# Changes to a nanobody directed at the small subunit of exodeoxyribonuclease 7

The binder covers a helical, largely hydrophobic surface on the exodeoxyribonuclease 7 small subunit from Cyanophyceae. It is a nanobody (VHH), numbered sequentially and not by an antibody scheme. All structures and outcomes here are computed, and binding has not been measured.

Target sequence: MSLNKSKNKSESILKDPDWTYEDTVAKAEKIINSIESGKLSLSEVFEQFQLASSYLRECERFLEQKRQEMNLSIEYLEPQLEE

Starting design: EVQLVESGGGQVETGGSLRLSCQASGSISSLDAIAWFRQRPGKEREFVATIFSVNGHTTYGSSVKGRFTISRDNAKSTVYLQMNSLKPEDTAVYYCYALATDSGSWGQGTQVTVSS

The two are predicted to dock like this:
């Protein structure tokens, strides 16, 4: 992305222009593989568990936002859905 | 606070099966994850399996993968651990653990004993 905007006061959690769903899923999967390896101490398992959950929740928020945007688009286009 | 109650433990022969249940006092869909841990005699608690709330993603410790299956029933606020092909080294107290955003809760544990 060649243009960066200044942060404004009501920044959304998911408004990082470099953030992607696919990259975040990949990060969560990498953490899960680490937990499954059995090489982590118990305290490390808890830390990685919470981190993976945080990434998965970011993904869920993104999907929910996209679902709501699609509902609004469908509502506006309903009289024109002849294709 | 979420309260957890485990059940389904007991004594079983090597090669047998058991299903553990973990019933939560509130909706499990509002938690980040529910997991099973176990404590074998003389050992520290170790990870067994997790089911995350997002898409029901599951993970397993290497010693149980392929033999144990975690699942959930949101309507009953219950998570299950199906344990197949049990071995004597699976003998442990099994604990349910619920992860919320800034906290976690343990159940009281249920004893599983696998005899020769």
């Amino acid at each position: 992305m060649s243009l960066n905007k200044s942060k404004n006061k009501s920044e959304s959690i998911l408004k990082d222009p470099d953030w992607t769903y696919e990259d975040t899923v990949a990060k969560a999967e990498k953490i899960i593989n680490s937990i499954e390896s059995g090489k982590l101490s118990l305290s490390e398992v808890f830390e990685q568990f919470q981190l993976a959950s945080s990434y998965l929740r970011e993904c869920e928020r993104f999907l929910e936002q996209k679902r709501q945007e699609m509902n609004l688009s469908i509502e506006y286009l309903e009289p024109q859905l002849e294709e | 606070e979420v309260q957890l109650v485990e059940s389904g433990g007991g004594q079983v022969e090597t090669g047998g099966s058991l299903r553990l249940s973990c019933q939560a006092s509130g909706s499990i869909s509002s938690l980040d994850a529910i997991a099973w841990f176990r404590q074998r005699p003389g050992k520290e608690r170790e990870f067994v399996a997790t089911i995350f709330s997002v898409n029901g993603h599951t993970t397993y410790g290497s010693s149980v993968k392929g033999r144990f299956t975690i699942s959930r029933d949101n309507a009953k606020s219950t998570v299950y651990l199906q344990m197949n092909s049990l071995k004597p080294e699976d003998t442990a107290v099994y604990y349910c653990y619920a992860l919320a955003t800034d906290s976690g809760s343990w159940g009281q544990g249920t004893q599983v004993t696998v005899s020769s």

In the starting design, which is the first lead, target F49 meets binder A35, T50, Y97 and L99. Framework residues F37, F47 and W106 together cover target I35, L42, V45 and F46, while CDR2 spans target residues including I32, L56 and E60. Salt bridges join binder D32 to target R57 and binder K65 to target E36.

## T50Q + V54M

This CDR2 mutant ranks lower than the starting design. Binder T50 originally touches target F49, and V54 lies against target L56, R57 and E60. Both replacements are longer and may crowd these sites, but the model cannot place the mutant reliably.

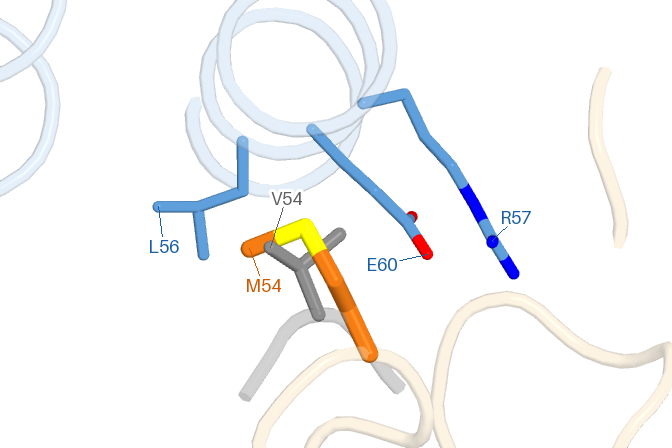
V54M beside target L56, R57 and E60, with the old side chain gray, the new one orange and target residues blue. Here and below, any dashes link polar atoms that lie close in one sampled model; a bond that most other predictions lack is treated as absent in the text.

## T50V + H57I

With T50V + H57I in CDR2, the nanobody is more likely to bind, by the model, and becomes the current lead. V50 keeps the contact with target F49 while trading a hydroxyl for a methyl, which plausibly suits an aromatic neighbor. Binder position 57 switches from target I32 to L56, and binder F52 loses target S53. Either change could account for the gain.

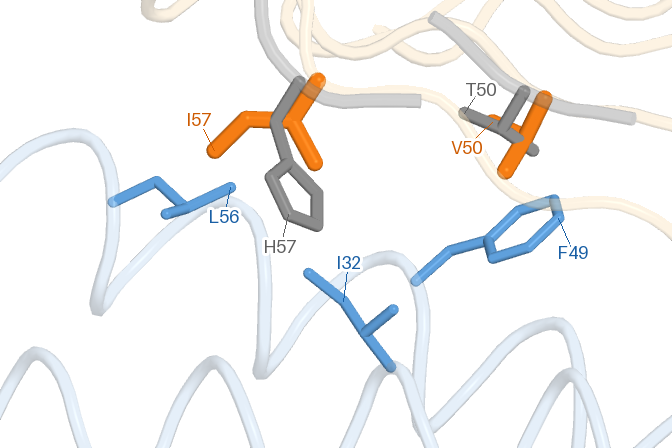
T50V and H57I with target I32, F49 and L56.

## V54R + Y97I

V54R + Y97I ranks far worse than the current lead, and its binding geometry is uncertain. Arginine would put a long, positive side chain near target R57. In CDR3, isoleucine removes the ring that meets target F46 and F49. Repulsion and lost aromatic contact are both plausible causes.

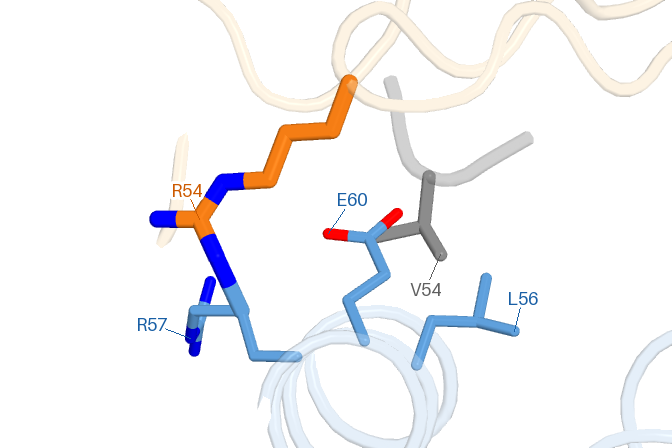
V54R near target L56, R57 and E60.

## V50P + Y97F

This pair is predicted to destabilize the complex. In the current lead both positions touch target F49, and Y97 also meets target F46. Proline may distort the strand entering CDR2, while phenylalanine removes only a hydroxyl. Without a dependable structure, neither effect can be confirmed.

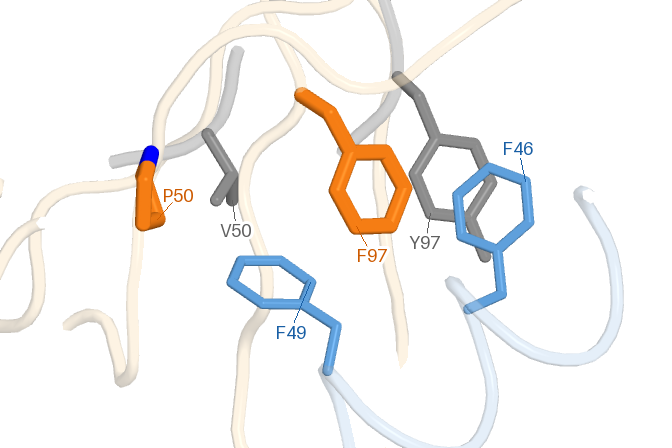
V50P and Y97F with target F46 and F49.

## L99K

The single CDR3 change L99K ranks lower. Leucine rests against target F49 and Q50, whereas the lysine mutant has no well-defined placement. A charge is probably unwelcome beside the target's aromatic patch.

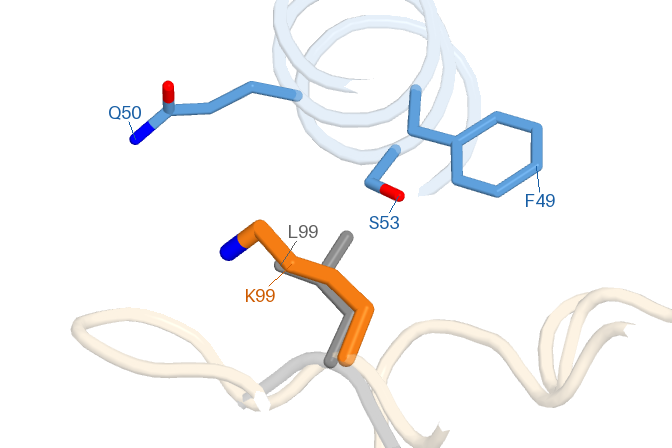
L99K beside target F49, Q50 and S53.

## T58K + L99F

By the model, T58K + L99F is less likely to bind. T58 in CDR2 has no consistent target contact, and the mutant's contacts are unresolved. Phenylalanine may be too large for leucine's place against target F49 and Q50, although an indirect effect of the lysine remains possible.

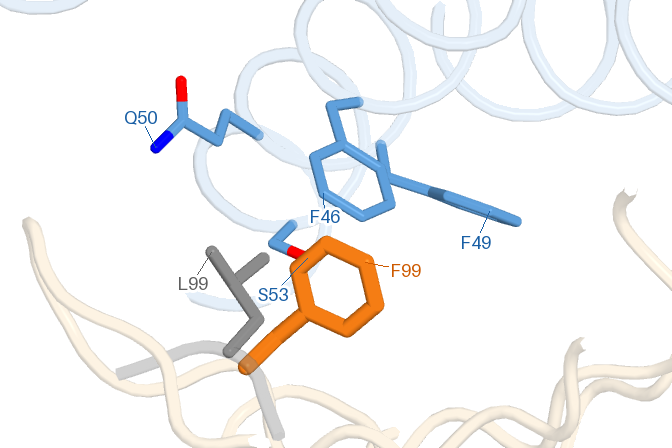
L99F with target F46, F49, Q50 and S53.

## F52Y + L99E

F52Y + L99E ranks worse and yields no trustworthy complex. Binder F52, in CDR2, sits among target F49, A52 and L56, where an added hydroxyl may lack a partner. Glutamate would replace leucine's hydrophobic contact with target F49 by a charge, which is costly to bury.

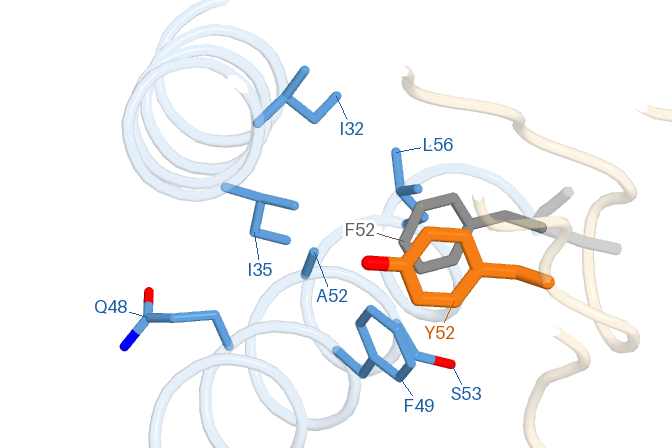
F52Y among target residues including F49, A52, S53 and L56.

## D32L + L99F

Combining D32L in CDR1 with L99F is predicted to destabilize the complex. Leucine cannot reproduce the salt bridge from binder D32 to target R57, and phenylalanine again adds bulk near target F49. Either could matter, but the new contacts cannot be assigned with confidence.

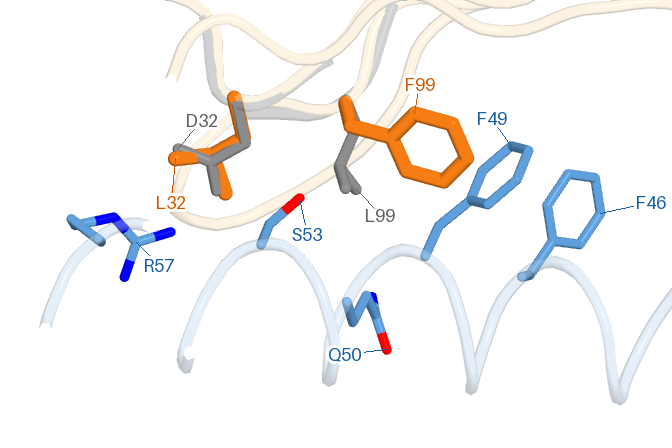
D32L and L99F, overlaid on the earlier design's pose, with target F46, F49, Q50, S53 and R57.

## V54A + I57Q

The CDR2 mutant V54A + I57Q ranks higher, and both changes join T50V in the current lead. Alanine retains target L56 and R57 but no longer reaches E60. Binder Q57 contacts target I32 in place of L56, and binder F52 regains target S53. The smaller residue may let the loop sit more comfortably on the helix, though its effect is not separated from the glutamine's.

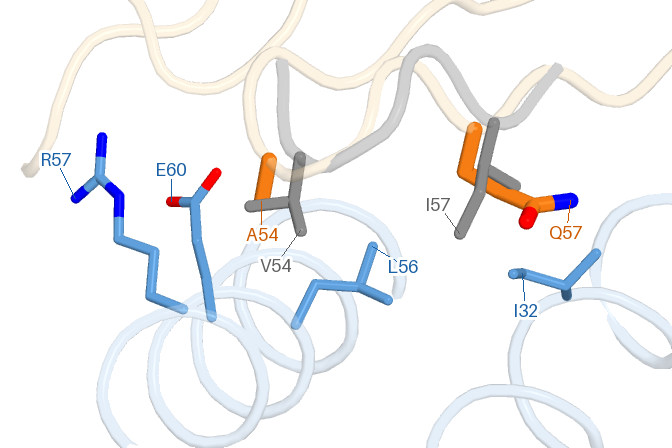
V54A and I57Q with target I32, L56, R57 and E60.

## A54S + D102S

A54S + D102S ranks below the current lead. Alanine lies against target L56 and R57, but serine only grazes these residues and E60, and binder F52 loses target F49. Position 102 in CDR3 has no persistent contact in either form. The looser fit suggests that a hydroxyl suits binder position 54 poorly, though the lost CDR3 charge may contribute.

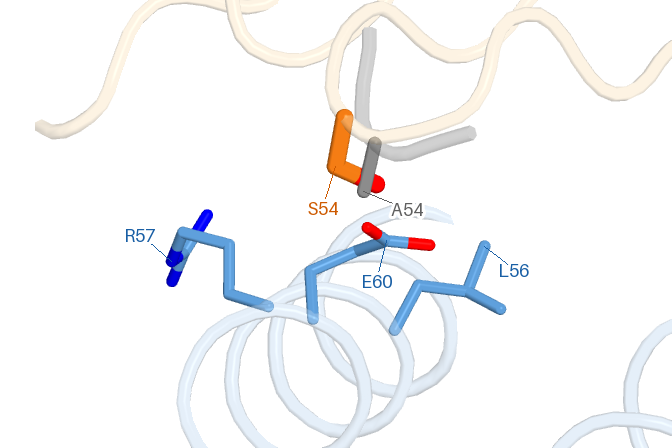
A54S beside target L56, R57 and E60.

## T59I

T59I alone, in CDR2, is predicted to stabilize the complex and is carried forward. Threonine touches target I32 and E36 and forms a hydrogen bond to E36. Isoleucine gives up that bond, keeps both neighbors and adds target I35, while binder Q57 gains target L56. Fuller coverage of this hydrophobic patch appears to outweigh the hydrogen bond.

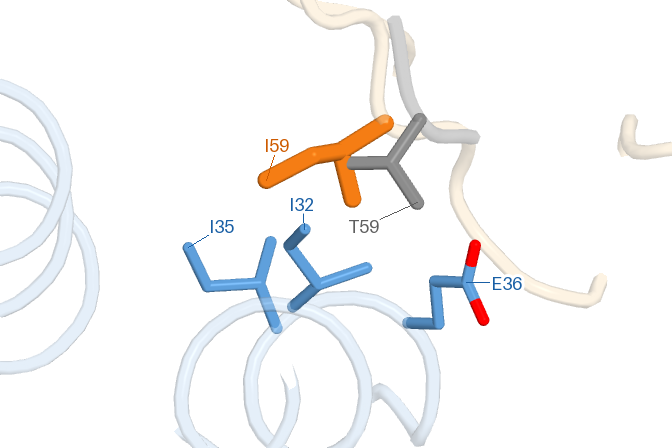
T59I with target I32, I35 and E36.

## A54W + L99V

The model makes A54W + L99V far less likely to bind and settles on no clear arrangement. Tryptophan would need much more room than alanine beside target L56 and R57. Valine is shorter than leucine and may fall short of target F49 and Q50.

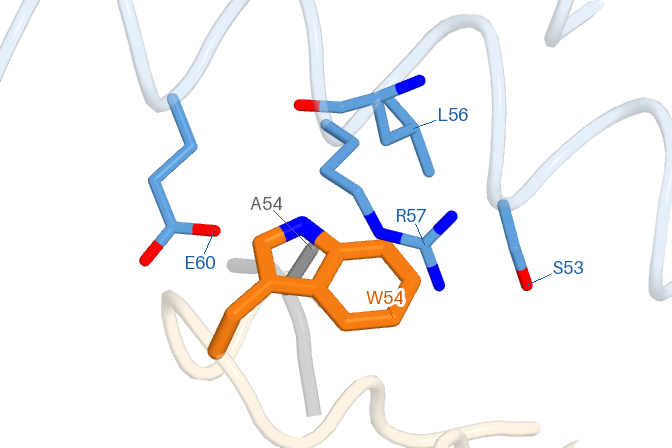
A54W near target S53, L56, R57 and E60.

## F52V + I59F

This CDR2 pair ranks much lower. In the current lead, binder F52 spans target F49, A52, S53 and L56, a surface that valine is unlikely to cover. Phenylalanine at binder position 59 may overfill the site at target I32, I35 and E36. Both explanations are tentative because the mutant's orientation is unclear.

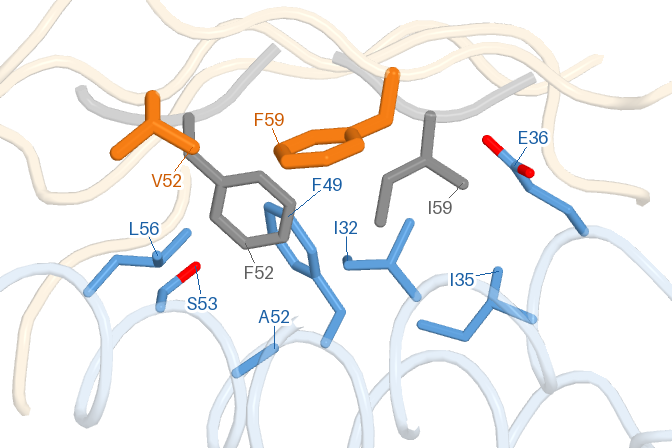
F52V and I59F with target I32, I35, E36, F49, A52, S53 and L56.

## A35L + L99I

A35L + L99I is predicted to destabilize the complex greatly. A35 in CDR1 and L99 in CDR3 both touch target F49. Enlarging the first and moving the branch point of the second could spoil the fit around that ring, although no reliable structure shows how.

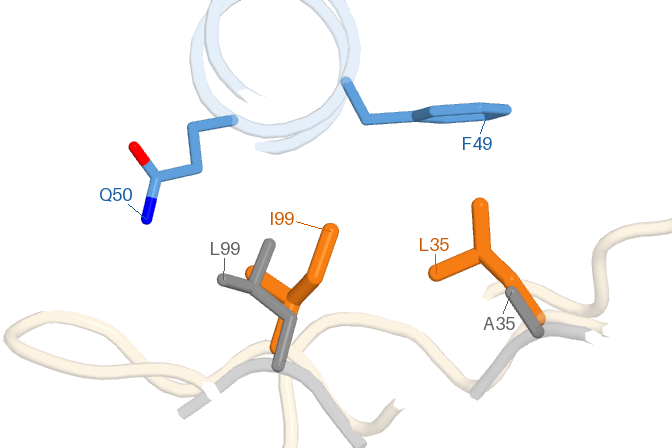
A35L and L99I beside target F49 and Q50.

## F52P + Y97W

F52P + Y97W ranks far worse, with no credible placement on the target. Proline removes the broad aromatic contact with target F49, A52, S53 and L56 and constrains the CDR2 backbone. Tryptophan may be too bulky where Y97 now meets only target F46.

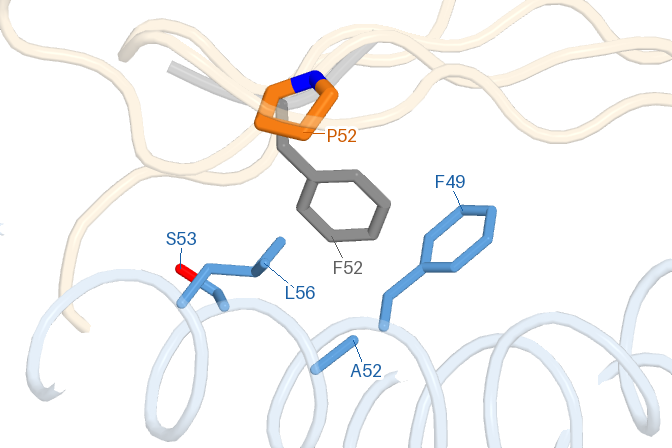
F52P, overlaid on the earlier design's pose, with target F49, A52, S53 and L56.

## D32N + A54Y

D32N + A54Y is much less likely to bind, by the model. Asparagine forms a hydrogen bond to target S53 but loses the salt bridge to target R57. Tyrosine also gives up R57, forming a hydrogen bond to target Y21 and lying along L56, C59, E60 and L63. Meanwhile, binder F52 loses target F49 and binder Q57 loses target L56. The new contacts apparently fail to repay the established ones.

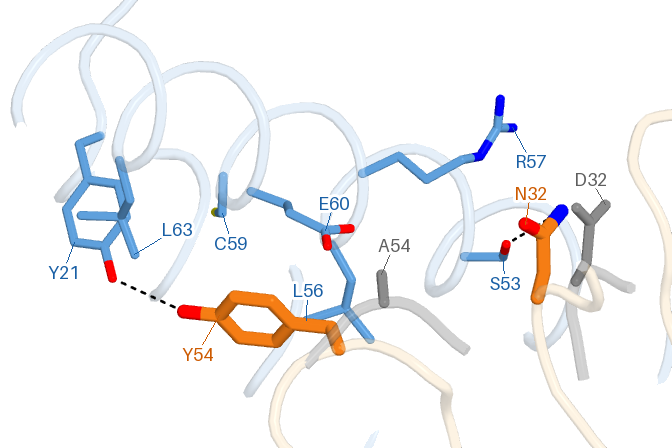
D32N and A54Y with target Y21, S53, L56, R57, C59, E60 and L63.

## D32Y + N55S

This mutant ranks far lower than the current lead. Tyrosine still touches target S53 and R57 but cannot form the salt bridge. In CDR2, N55 brushes target L56 and E60, and serine brushes only L56. The lost charge pair is the likelier cause, although it is not tested alone.

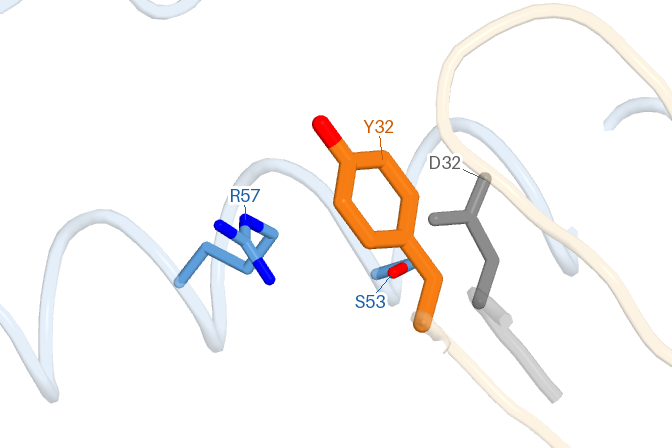
D32Y beside target S53 and R57.

## S53T + N55L

S53T + N55L in CDR2 ranks better, and both changes are kept. Binder T53 stays peripheral, lightly touching target R57 as well as E60. L55 replaces asparagine's glancing contacts by resting against target E60 and making a backbone hydrogen bond to it. Because that bond uses the main chain, the gain may reflect a better-seated loop, to which either change could contribute.

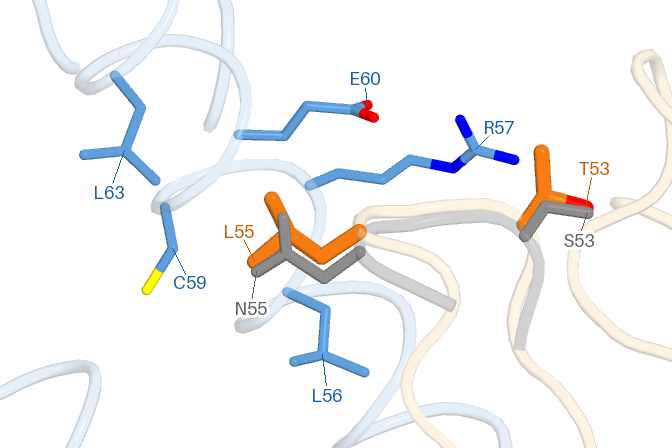
S53T and N55L with target L56, R57, C59, E60 and L63.

## T50V + S53T + V54A + N55L + H57Q + T59I

The best design overall carries these six changes, all in CDR2. It ranks far higher than the starting design, and its interface is predicted with confidence.

Final design: EVQLVESGGGQVETGGSLRLSCQASGSISSLDAIAWFRQRPGKEREFVAVIFTALGQTIYGSSVKGRFTISRDNAKSTVYLQMNSLKPEDTAVYYCYALATDSGSWGQGTQVTVSS

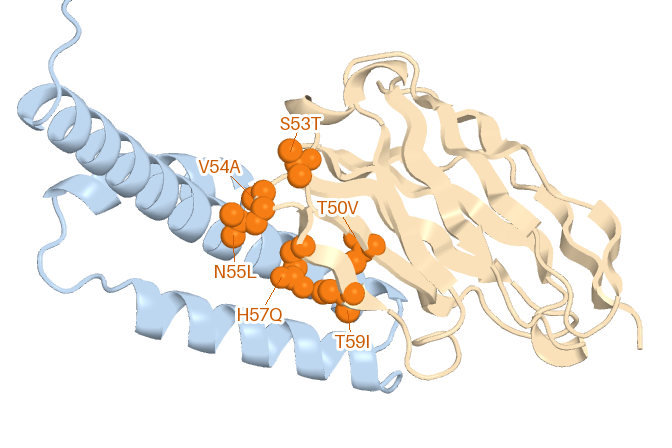
The final complex, with the target pale blue, the binder pale orange and side chains that differ from the start as orange spheres.

## What the predictions favor

The predictions favor a closely fitted hydrophobic center over target F46 and F49. The binder supplies it with aromatic F52 and Y97, small A35, and aliphatic V50 and L99, supported by the unvaried framework residues F37, F47 and W106. Around this center, the favored designs keep acidic binder D32 opposite target R57, and binder S62 and K65, also unvaried, against target E36.

In CDR2, the model prefers isoleucine at 59 for target I32 and I35, alanine at 54 beside target L56 and R57, and glutamine at 57 spanning target I32 and L56. It also favors binder T53 with L55 near target E60.

Only T59I and L99K are tested singly, so the other preferences are inferred from pairs. On that basis, a binder should avoid losing the charge at 32, putting long or bulky side chains at 35 or 54, replacing F52 or Y97, and exchanging L99 for a charged or differently shaped residue.